The starting design is a nanobody modelled against the helical surface of CheX, a chemotaxis protein from Cohnella.

Target: MTTQHIDPFLESASSILGMFQFAPQIGESTKQEKPLTGKEIITVIGVTGHLRGQVYTGMSTDDALRIVSGMMGGASVTEFDDMALSAISELANMICGNAAIHLSQTGVTLDISPPTVITGSGIGVMASKMNMTSVPIHMDGMDGLEICLALEV

Starting nanobody: EVQLQASGGGLVQAGGSLRLSCAASGSENGRLTMAWYRQSPGKERELVAKSGTVRPYYADSVKGRFTISNDAAKNTVDLQMNSLKPEDTAVYYCNANVLVVSFFGADNWDVWGQGTQVTVSS

Structure prediction before any mutation:
Amino acid sequence: MTTQHIDPFLESASSILGMFQFAPQIGESTKQEKPLTGKEIITVIGVTGHLRGQVYTGMSTDDALRIVSGMMGGASVTEFDDMALSAISELANMICGNAAIHLSQTGVTLDISPPTVITGSGIGVMASKMNMTSVPIHMDGMDGLEICLALEV
Amino acid sequence: EVQLQASGGGLVQAGGSLRLSCAASGSENGRLTMAWYRQSPGKERELVAKSGTVRPYYADSVKGRFTISNDAAKNTVDLQMNSLKPEDTAVYYCNANVLVVSFFGADNWDVWGQGTQVTVSS
């Protein structure tokens, strides 16, 4: 059940990143105990309705800057400043909003929260009493974006 | 603007097969996700199958019997319907969800083909 619910988020991320001219490659799903390990920029979006939990996206600072650069048509982005933070926040919102639209077509109606962005090093993520599924999306020689879906059991 | 042309419906006996086809035209500025819906008399339109690069979606009632397939070169999506049952009798609709993105956000909208009748007799 949980693994099928991540598919719309993966399709959405792939579609959106592709339209920003990246070449996303969806990696293998894992039931990792420690998702998002080594990710310095993490977005969190709450999910309620027919499903309850959170959607995480994670990326290194370097990859986040490259992603923001691509979203800006190739403009140089050298610092993770307020503009970069806002762009990553909007990316997460687009991915989850588009995924929610496609889930609603299957009868799964969701509400999503505004995104929260967490920055740091050595960040550990644990979602108590939830099933967590994590999938990497690689692109252009980057480690890329990790998407993690945490759903209440 | 995207336009959808559906074909392939008809009358078939239970246990038989039909193949529906849908061709999209005019989509140059968006990414399409194509799907098949159906509507039986007295019921709401329901999603039957949706294409996807990760994996396709199928309604529980059609899993193992229906197969959705894309031909990106022809911009078509087909629905192979096998082991048909009287309960599959419905008007079938092709759908495309169009996604566009910019730095400032994303937008989605649905485009619908004309329905094609599928009738499964006992």

Residues are numbered sequentially along each chain, not by an antibody scheme. The binder's CDR1 touches target Ser15, Met19 and His102. CDR2 meets target Asp7 and Glu11 and, with the framework, the stretch from His102 to Thr106. CDR3 lies across a methionine-rich patch and reaches target Asn98, Ile101 and His102.

All structures and binding effects here are computed predictions, not experimental findings. Each mutant is built on and compared with the reference, the best design so far.

## Position 103

Q: Binder Phe103, in CDR3, packs against target Met71, Met72, Met83 and Ala87. What happens with leucine in place of Phe103?

A: Predicted binding is about the same, so the reference stays. Leucine keeps only Met71 and Met72, suggesting that the ring's extra reach adds little.

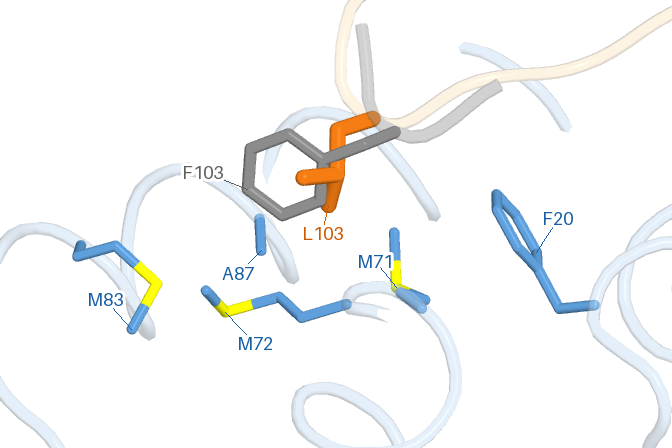
Leucine in place of Phe103 near target Met71, Met72, Met83 and Ala87, with the old side chain gray, the new one orange and target residues blue. Only one of the repeated predictions is pictured each time, with dashes for its possible hydrogen bonds; the description keeps to bonds found in a majority of the models.

## Position 97

Q: Binder Asn97, in CDR3, rests against target His102. What does leucine in place of Asn97 do?

A: This mutant is predicted to bind more tightly and becomes the reference. Leucine touches target Ile101 as well as His102, and probably suits that nonpolar surface better than an amide does. Binder Tyr37 gains a hydrogen bond to target Gln105, while binder Lys50 now packs against His102 but loses its bond to that residue's backbone.

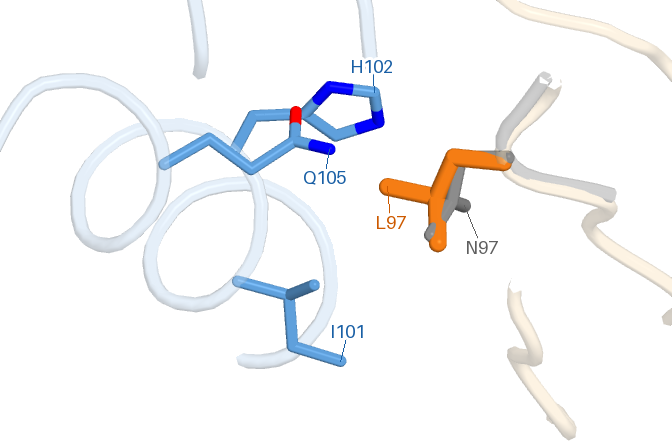
Leucine in place of Asn97, with target Ile101, His102 and Gln105.

## Positions 29 and 97

Q: Binder Asn29, in CDR1, grazes target Met19, and binder Leu97 contacts target Ile101 and His102. What follows from leucine in place of Asn29 and valine in place of Leu97?

A: The mutant is predicted to bind more weakly and is dropped. Leu29 makes no lasting contact, and Val97 reaches only His102. Losing Ile101 may matter, but neither mutation is tested alone.

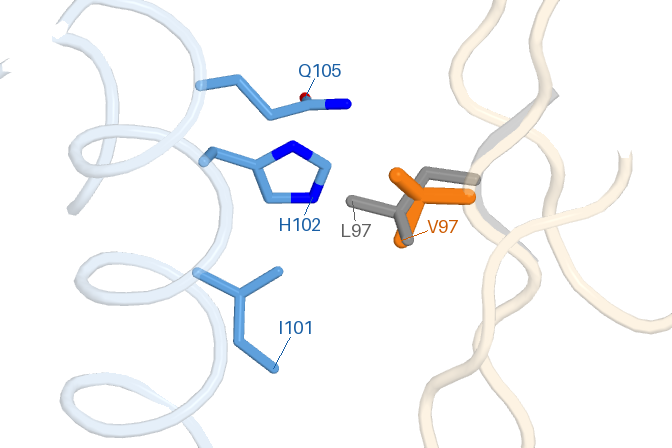
Valine in place of Leu97, with target Ile101, His102 and Gln105.

## Positions 31 and 97

Q: Binder Arg31, in CDR1, hydrogen-bonds to the backbone of target Gly18 and lies against Met19, while binder Leu97 covers target Ile101 and His102. What about isoleucine in place of Arg31 with valine in place of Leu97?

A: The pair is predicted to bind far more weakly and is discarded. No reliable binding arrangement emerges. Isoleucine's side chain cannot hydrogen-bond and valine shortens the reach at 97, but either mutation could be responsible.

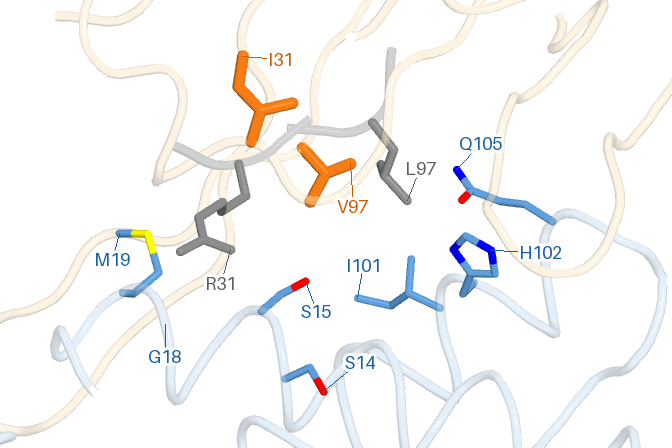
Isoleucine in place of Arg31 and valine in place of Leu97, with target Ser15, Gly18, Met19, Ile101 and His102.

## Position 30

Q: Binder Gly30, in CDR1, only brushes target Met19. How does valine in place of Gly30 fare?

A: It is predicted to bind far more weakly, and the reference stands. The model cannot place this mutant with confidence, and glycine's marginal contact does not explain why.

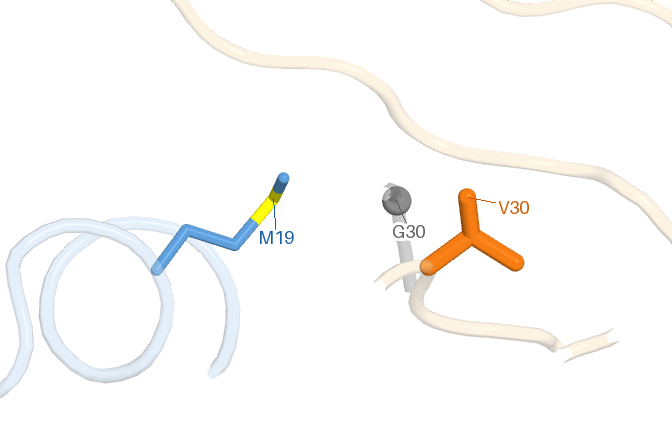
Valine in place of Gly30, with target Met19.

## Positions 55 and 100

Q: Binder Arg55, in CDR2, packs and forms a salt bridge with target Asp7. Binder Val100, in CDR3, hardly meets target Met19. What comes of asparagine in place of Arg55 and proline in place of Val100?

A: The mutant is predicted to bind far more weakly and is set aside. Its placement is uncertain. Asparagine lacks the charge for a salt bridge and proline restricts the backbone, so both are plausible causes.

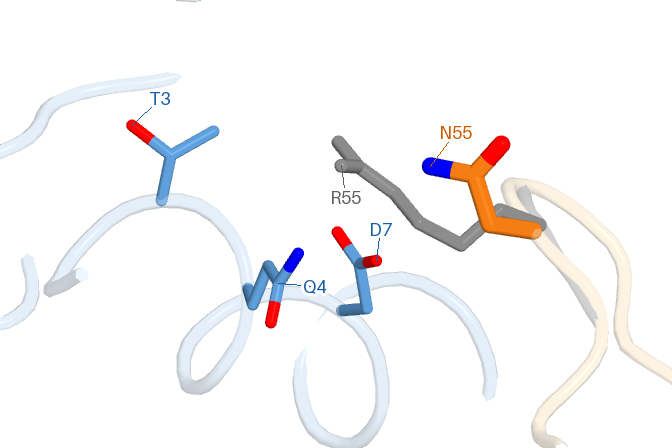
Asparagine in place of Arg55, laid onto the reference's pose, with target Thr3, Gln4 and Asp7.

## Position 31

Q: Binder Arg31 contacts target Met19 and the backbone of Gly18. What does histidine in place of Arg31 do?

A: With histidine, the binder is predicted to bind more tightly, making this the reference. His31 hydrogen-bonds to target Ser15 and packs against Ser15 and Met19, and binder Lys50 regains its bond to the backbone of target His102. A compact polar ring may fit here better than a long, flexible chain.

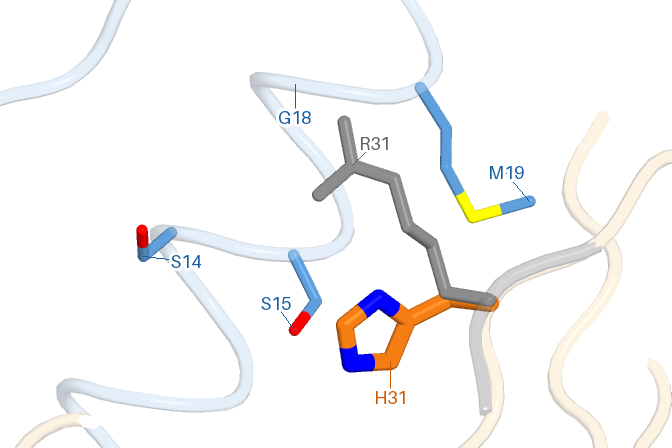
Histidine in place of Arg31, with target Ser14, Ser15, Gly18 and Met19.

## Positions 55 and 57

Q: In CDR2, binder Arg55 touches target Gln4 and pairs with Asp7, while binder Tyr57 leans on target Thr106. What happens with glycine in place of Arg55 and leucine in place of Tyr57?

A: This pair is predicted to bind far more weakly and is not kept. No dependable pose is found. Both mutants lacking Arg55 fare badly, hinting that its salt bridge matters, though each carries another mutation.

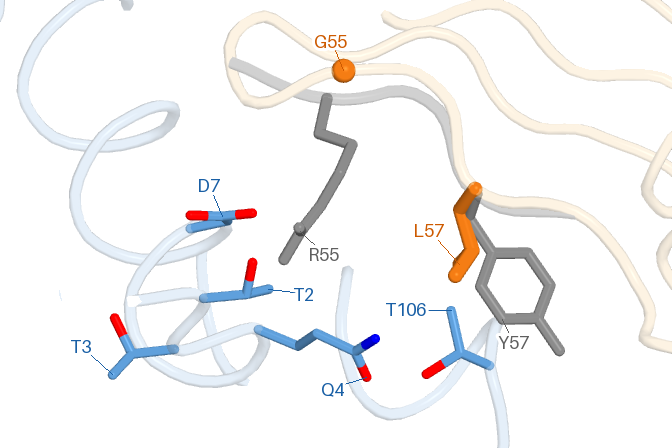
Glycine in place of Arg55 and leucine in place of Tyr57, laid onto the reference's pose, with target Gln4, Asp7 and Thr106.

## Position 99

Q: Binder Leu99, in CDR3, sits against target Met19 and Asn98. What is the effect of tyrosine in place of Leu99?

A: The mutant is predicted to bind far more weakly, so leucine stays. Tyrosine adds target Ile16 and a hydrogen bond to the backbone of Met94. However, binder Ala106 leaves Met94, and binder Asn108 loses its hydrogen bond to target Asn98. The ring seems to displace its own loop.

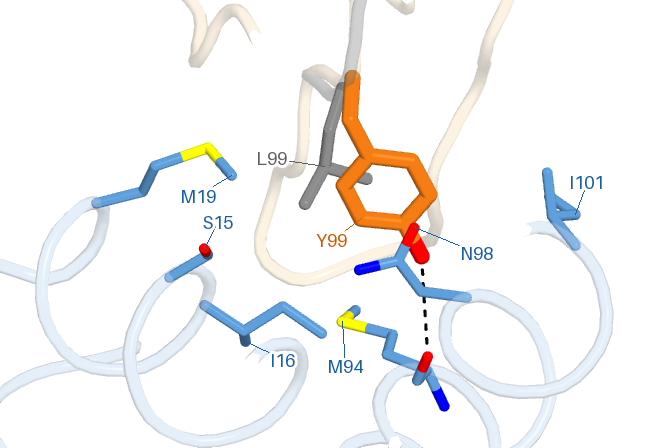
Tyrosine in place of Leu99, with target Ile16, Met19, Met94 and Asn98.

## Position 107

Q: Binder Asp107, in CDR3, has no persistent target contact. What does arginine in place of Asp107 do?

A: Predicted binding hardly moves, and the reference is retained. Arginine finds no steady partner either, which probably explains why reversing the charge matters so little.

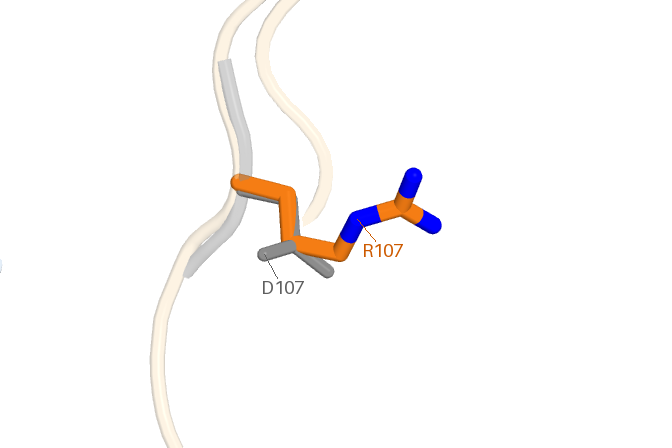
Arginine in place of Asp107, with no target residue close enough to draw.

## Position 97 again

Q: Binder Leu97 packs against target Ile101 and His102. How does tyrosine in place of Leu97 compare?

A: Tyrosine is predicted to bind more weakly and is not adopted. It keeps both contacts and hydrogen-bonds to target Asn98, while binder Leu99 gains target Ile16. Yet binder Asn108 and Tyr37 lose their bonds to target Asn98 and Gln105, and binder Lys50 stops packing against His102. The larger side chain probably crowds its neighbours.

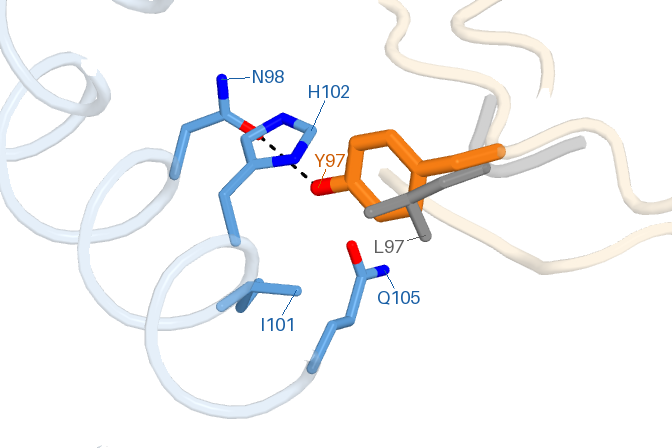
Tyrosine in place of Leu97, with target Asn98, Ile101, His102 and Gln105.

## Position 103 again

Q: Binder Phe103 spans target Met71, Met72, Met83 and Ala87. What about valine in place of Phe103?

A: The prediction is essentially unchanged, and phenylalanine remains. Like leucine, valine touches just Met71 and Met72, so a modest nonpolar group appears sufficient.

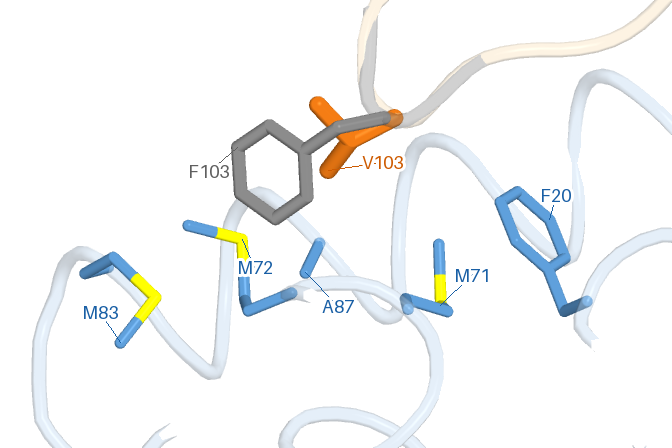
Valine in place of Phe103, with target Met71, Met72, Met83 and Ala87.

## Position 101

Q: Binder Val101, in CDR3, nestles among target Ile16, Met19, Phe20 and Met94. What follows from tyrosine in place of Val101?

A: The mutant is predicted to bind far more weakly, leaving the reference as it is. Tyrosine loses Phe20. Binder His31 also loses its bond to target Ser15, and binder Leu97 and Leu99 come away from target Ile101 and Met19, respectively. The pocket is probably too small for the ring.

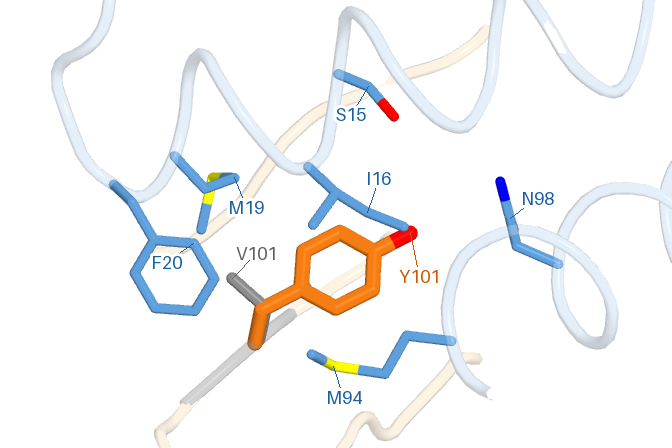
Tyrosine in place of Val101, with target Ile16, Met19, Phe20 and Met94.

## Positions 30 and 53

Q: Binder Gly30 skims target Met19, and binder Thr53, in CDR2, only just reaches target Glu11. What happens with valine in place of Gly30 and glutamate in place of Thr53?

A: Together they are predicted to bind more tightly, and the mutant becomes the reference. Val30 still only skims Met19. Glu53 packs against target Glu11 and Ile26, hydrogen-bonds to Ser14, and bonds to Glu11 through a backbone group. These contacts may explain the gain, but glutamate is never tested alone. Valine's poor showing on an earlier reference suggests that its effect depends on context.

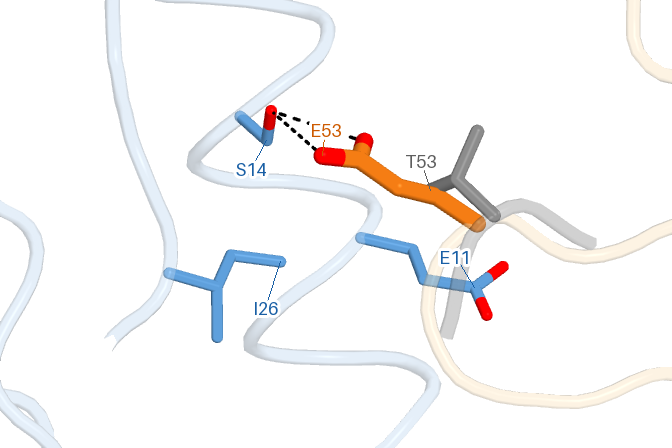
Glutamate in place of Thr53, with target Glu11, Ser14 and Ile26.

## Position 99 again

Q: Binder Leu99 now packs against target Asn98. What does phenylalanine in place of Leu99 do?

A: It is predicted to bind far more weakly and is passed over. The ring adds target Ile16, but binder His31 and Asn108 lose their hydrogen bonds to target Ser15 and Asn98. Since tyrosine fares similarly, bulk is a likelier cause than the hydroxyl.

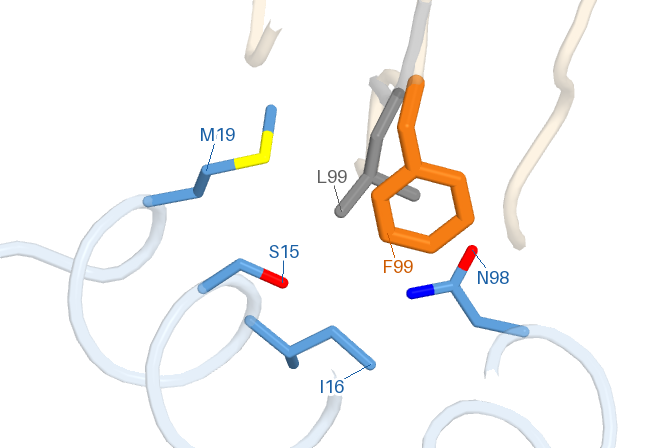
Phenylalanine in place of Leu99, with target Ser15, Ile16, Met19 and Asn98.

## Position 33

Q: Binder Thr33, in CDR1, touches target His102. What comes of leucine in place of Thr33?

A: This mutant is predicted to bind far more weakly, so threonine stays. Leucine still touches His102, but binder Lys50 loses a hydrogen bond to it. Binder Glu53 stops packing against target Glu11 and Ile26, and its charge sits near the like charge of Glu11. The added bulk may shift CDR2.

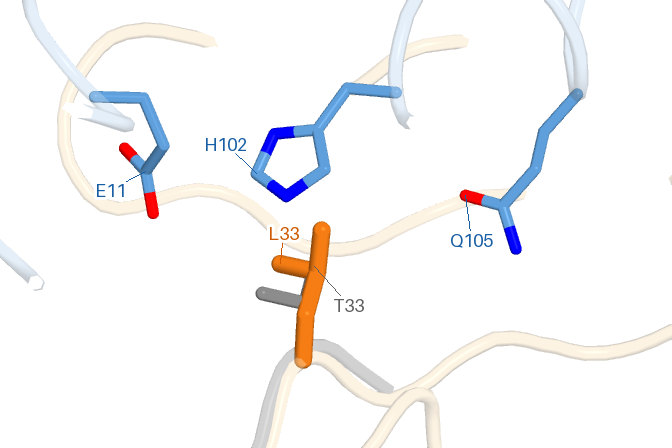
Leucine in place of Thr33, with target Glu11, His102 and Gln105.

## What this target wants

The best design carries valine in place of Gly30, histidine in place of Arg31, glutamate in place of Thr53 and leucine in place of Asn97. It is predicted to bind far more tightly than the start, with a confidently modelled interface.

Final nanobody: EVQLQASGGGLVQAGGSLRLSCAASGSENVHLTMAWYRQSPGKERELVAKSGEVRPYYADSVKGRFTISNDAAKNTVDLQMNSLKPEDTAVYYCNALVLVVSFFGADNWDVWGQGTQVTVSS

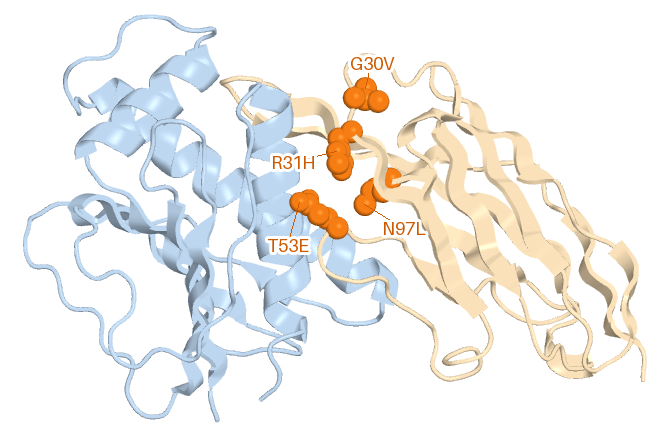
The final complex, with the target pale blue, the binder pale orange and side chains that differ from the start as orange spheres.

The predictions favor modest nonpolar side chains in CDR3: Leu97 against target Ile101 and His102, Leu99 beside target Asn98, and Val101 among target Ile16, Met19 and Phe20. Binder position 103 accepts phenylalanine, leucine or valine, and 107 tolerates either charge.

Around these, they favor polar partners: binder His31 for target Ser15, Lys50 for His102, Tyr37 for Gln105 and Asn108 for Asn98. Binder Arg55 opposite target Asp7, and Glu53 (accompanied by Val30) beside target Ser14, also look useful, though neither is isolated.

They disfavor aromatic rings at binder positions 97, 99 and 101, and leucine at 33. In these models, added bulk at those sites costs neighbouring contacts, even when it makes new ones.